User: The target is an archaeal transcription regulator AsnC/Lrp ligand binding domain-containing protein: MRRGLDVFVGVVSDEKAPTAEVAARIMQVKGVERVYELTGNFDIMVQASSDSASALNGVIENIRACEGVVSSTTYLVLEAHENR

The starting nanobody, numbered sequentially, is: QVQLQESGGGLVQAGGSLRLSCAASGRTSSIHGMGWFRQAPGKEREFVATVLLKYGLTVYADFVKGRFTLSRDNAKNMVYLQMNSLKPEDTAVYYCGALNEVILSTDREQYDYWGQGTQVTVSS

Advisor: Every structure and binding effect here is computed from a predicted interface, not measured.

User: True or false: Q110I in the nanobody's CDR3 weakens predicted binding.

Advisor: False; it barely shifts. Q110 only grazes target F42 and T73, and isoleucine grazes just T73, so this position seems peripheral. The starting design remains the reference.

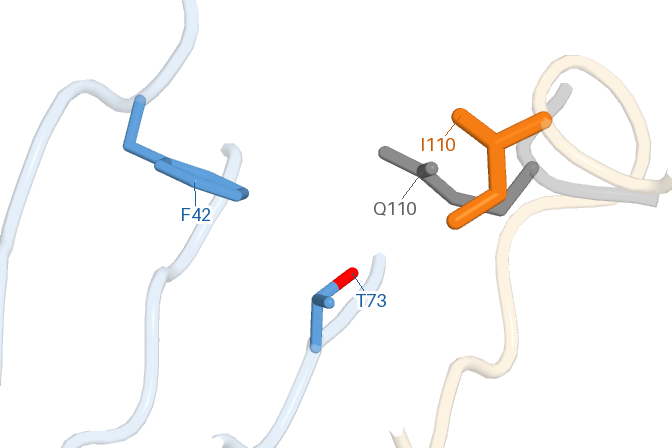
Q110I near target F42 and T73, with the old side chain gray, the new one orange and target residues blue. The close-ups each come from a single predicted structure, whose polar contacts are dashed; the discussion ignores those that don't recur across predictions.

User: Relative to the reference, is the V59I/D107S variant tighter or looser?

Advisor: Far looser, by prediction. Binder V59, in CDR2, rests against target I60 and E61, and binder D107, in CDR3, against target S71. The variant has no reliable placement on the target, and neither replacement can be blamed individually.

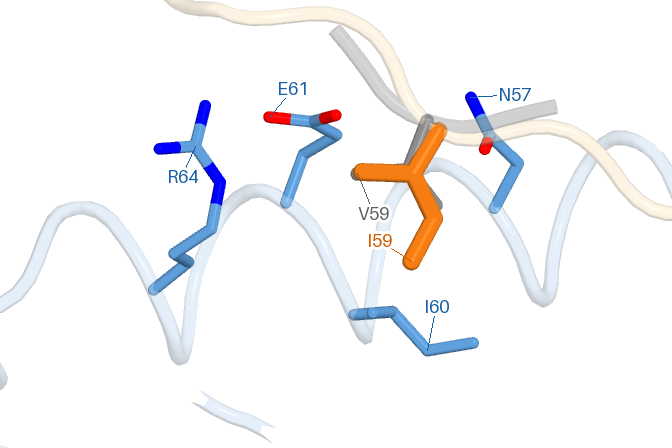
V59I with target N57, I60, E61 and R64.

User: If I103L/D107P were the only difference, would binding remain the same?

Advisor: No, it is predicted to fall sharply. Binder I103 lies against target T73 and Y75, but the variant finds no dependable pose. Leucine's different branching or proline's rigid backbone could disturb CDR3.

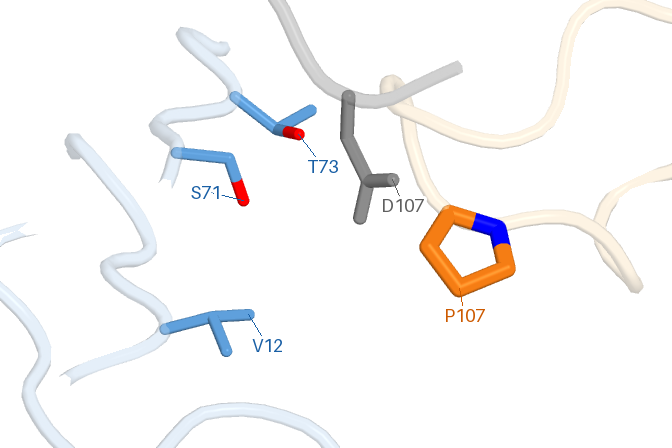
D107P overlaid on the reference pose, with target V12, S71 and T73.

User: Categorise T106D in CDR3: affinity-enhancing, reducing or neutral.

Advisor: Affinity-enhancing, as modelled. Binder T106 hydrogen-bonds to R64 on a target helix and to the backbone of S72 on a target strand. Aspartate keeps the backbone bonds, forms a salt bridge with R64, adds a hydrogen bond to S72 and packs against S71 and S72. Pairing a negative charge with arginine probably explains the gain. This becomes the reference.

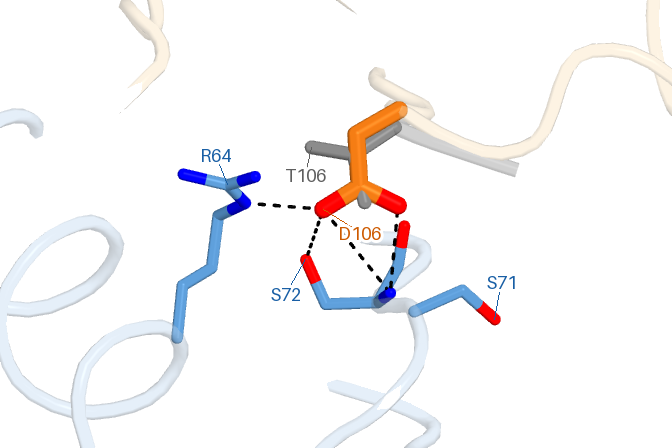
T106D with target R64, S71 and S72.

User: Is Y55R in CDR2 tolerated without loss of affinity?

Advisor: No, the predicted loss is large. Binder Y55 rests on target L76, and with arginine no convincing complex emerges. A charged side chain likely suits that hydrophobic surface less than an aromatic ring.

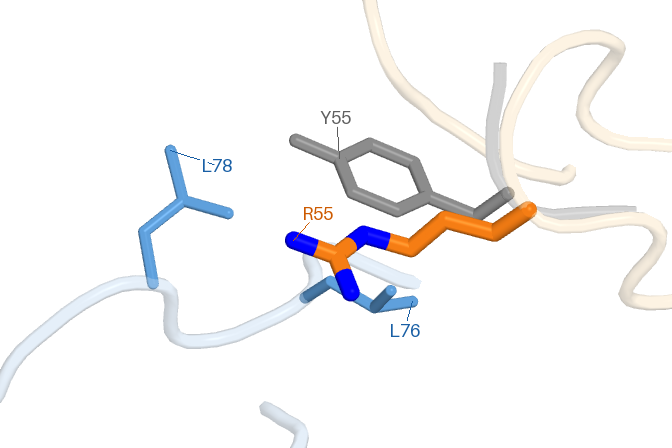
Y55R with target L76 and L78.

User: Is K54G/E109S a favourable change for binding?

Advisor: Yes, it is predicted to be favourable, and it becomes the reference. Neither binder position, 54 in CDR2 or 109 in CDR3, touches the target steadily before or after. Their contacts do not explain the gain, and the credit cannot be divided.

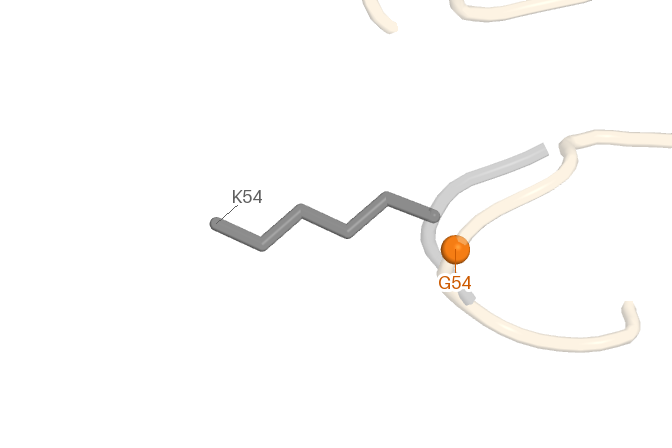
K54G, with no target residue close enough to draw.

User: True or false: on this reference, Q110I weakens predicted binding.

Advisor: False; it again changes little. Both glutamine and isoleucine merely brush target T73, and the reference stands.

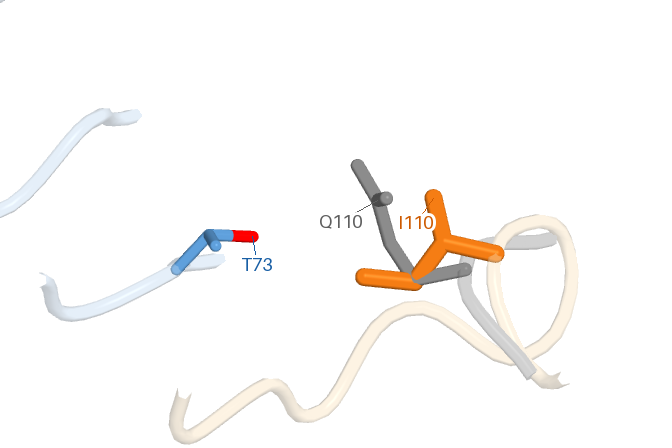
Q110I with target T73.

User: Is the D106P variant tighter or looser than the reference?

Advisor: Much looser, by prediction, with no reliable pose. Binder D106 pairs with target R64 and bonds backbone to backbone with S72. Proline has neither the charge nor a backbone NH, so it could undermine both.

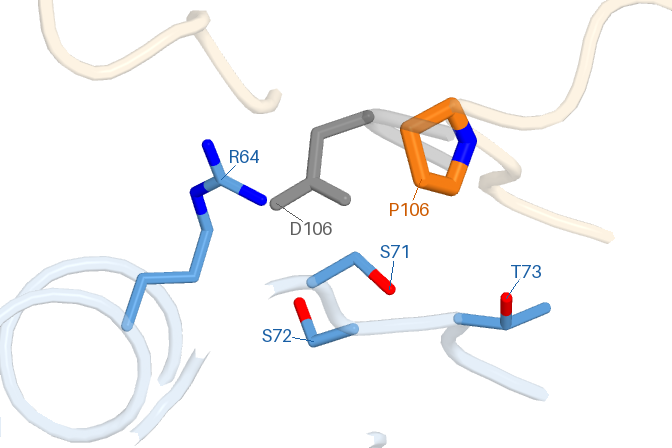
D106P with target R64, S71, S72 and T73.

User: With only V59S/S105R changed, would binding remain the same?

Advisor: No, computed binding drops steeply, and the placement becomes uncertain. Binder V59 packs against target I60 and E61, while S105, in CDR3, hydrogen-bonds to target T73. Serine may offer too little packing at 59, or arginine may crowd the strand at 105.

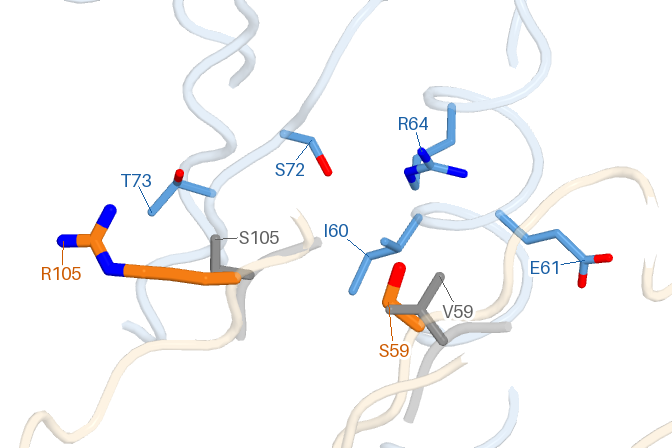
V59S/S105R with target I60, E61, R64, S72 and T73.

User: How would you categorise V59M?

Advisor: Affinity-enhancing, in the prediction. Methionine trades valine's contacts with target I60 and E61 for packing on R64, and binder framework residue D62 gains a salt bridge to that arginine. Binder D106 keeps its own bridge, though it loses some other contact. The long, flexible side chain seems to help the binder gather around R64. This is the new reference.

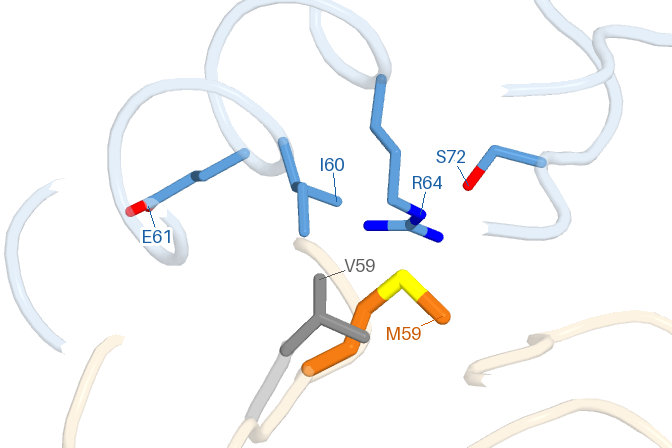
V59M with target I60, E61, R64 and S72.

User: Is the double reversion M59V/D106T tolerated?

Advisor: No, much predicted affinity is lost. Valine returns to target I60 and E61, and the backbone bond from binder Y60 shifts from target R64 to E61. Both salt bridges to R64 disappear, which plausibly accounts for the drop.

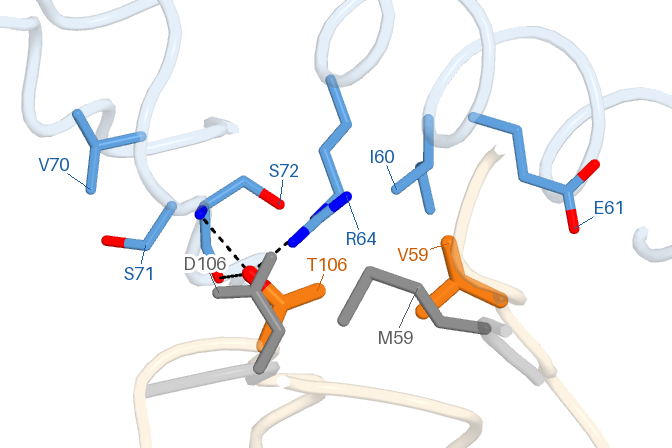
M59V/D106T with target I60, E61, R64, V70, S71 and S72.

User: Is D106T alone favourable?

Advisor: No, it is strongly unfavourable as modelled. Threonine keeps the backbone bonds to target S72 and packs on R64, but cannot form the salt bridge. Binder T58 also loses a hydrogen bond to target N57. The charge at 106 appears important even with M59 present.

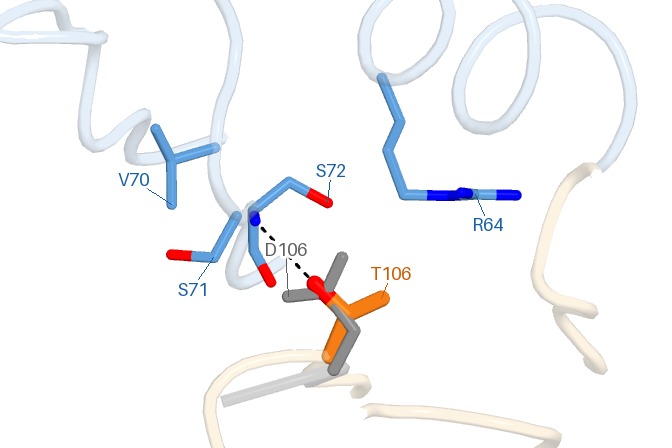
D106T with target R64, V70, S71 and S72.

User: True or false: M59F weakens predicted binding.

Advisor: True. Phenylalanine touches target I60 and E61 as well as R64, but binder Y60 and D62 lose their bonds to R64. The rigid ring may displace these polar partners, outweighing its wider packing.

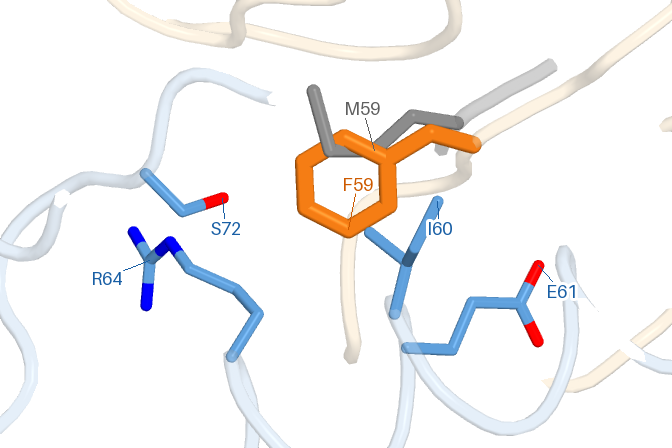
M59F with target I60, E61, R64 and S72.

User: Is the D106L variant tighter or looser than the reference?

Advisor: It is predicted to be far looser, with no settled pose. Leucine resembles aspartate in shape but cannot pair with target R64, again suggesting that charge matters.

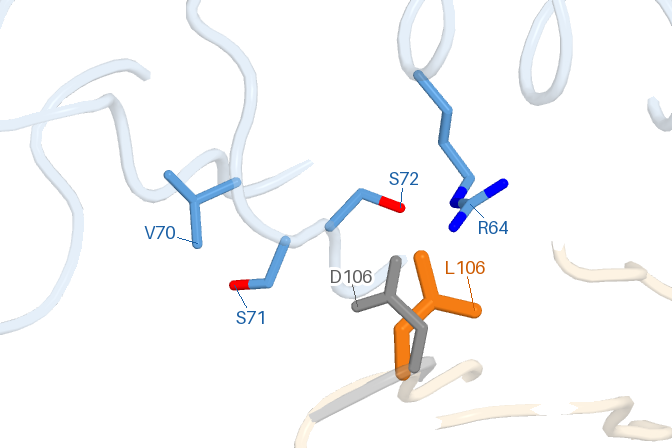
D106L overlaid on the reference pose, with target R64, V70, S71 and S72.

User: If D106T/Q110M were the only difference, would binding remain the same?

Advisor: No, it is expected to decrease. Position 106 again loses its salt bridge to target R64, while binder M110 packs on target F42 where glutamine only skimmed T73. The drop is smaller than with D106T alone, so methionine may partly compensate.

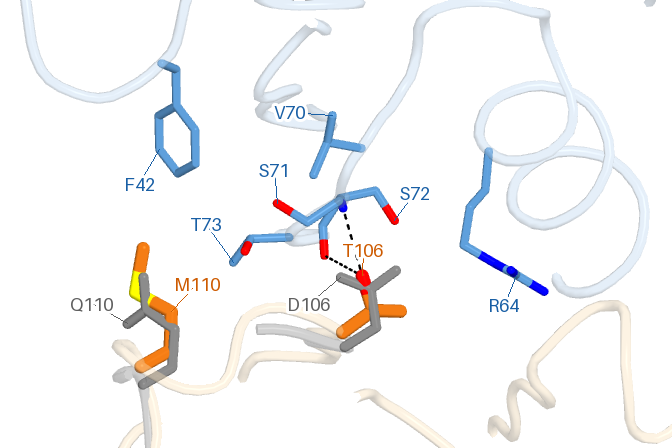
D106T/Q110M with target F42, R64, V70, S71, S72 and T73.

User: How would you categorise L57V in CDR2?

Advisor: Strongly affinity-reducing, by prediction. Binder L57 spans A53 and L56 on the target helix and L76 on the strand. Valine reaches only L56, so it is probably too short to fill this hydrophobic patch.

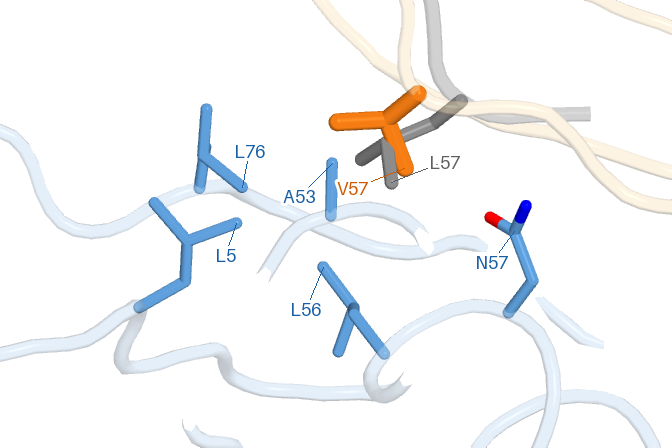
L57V with target L5, A53, L56, N57 and L76.

User: Which design is best overall, and what does this target want?

Advisor: The best carries K54G/V59M/T106D/E109S. Its predicted binding is far better than the start's, with moderate confidence in the interface.

Its sequence is: QVQLQESGGGLVQAGGSLRLSCAASGRTSSIHGMGWFRQAPGKEREFVATVLLGYGLTMYADFVKGRFTLSRDNAKNMVYLQMNSLKPEDTAVYYCGALNEVILSDDRSQYDYWGQGTQVTVSS

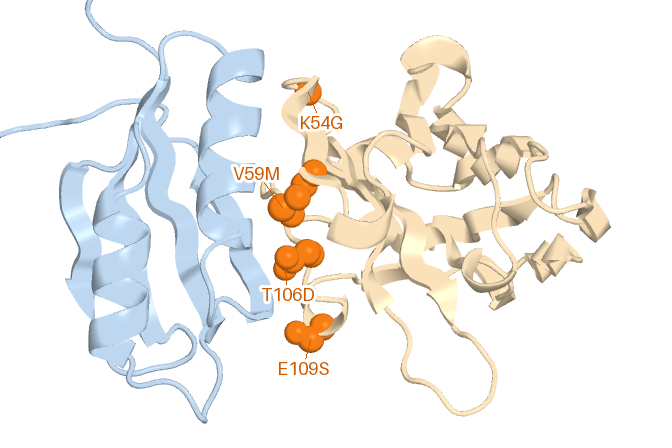
The final complex, target pale blue and binder pale orange, with side chains that differ from the start as orange spheres.

The predictions favour surrounding target R64 with binder residues: aspartate at 106 and D62 for salt bridges, flexible methionine at 59 for packing, and the backbone of Y60 for a hydrogen bond. They also favour leucine at binder 57 against target A53, L56 and L76, and tyrosine at 55 against L76.

In CDR3, binder L104 and D106 pair with the target strand's backbone at T74 and S72, supported by I103 and S105, whose replacements fare badly but appear only in double variants. Binder 110 tolerates isoleucine, and G54 and S109 help as a pair for unclear reasons.

The predictions argue against uncharged residues at binder 106, phenylalanine at 59, a shorter side chain at 57 and arginine at 55.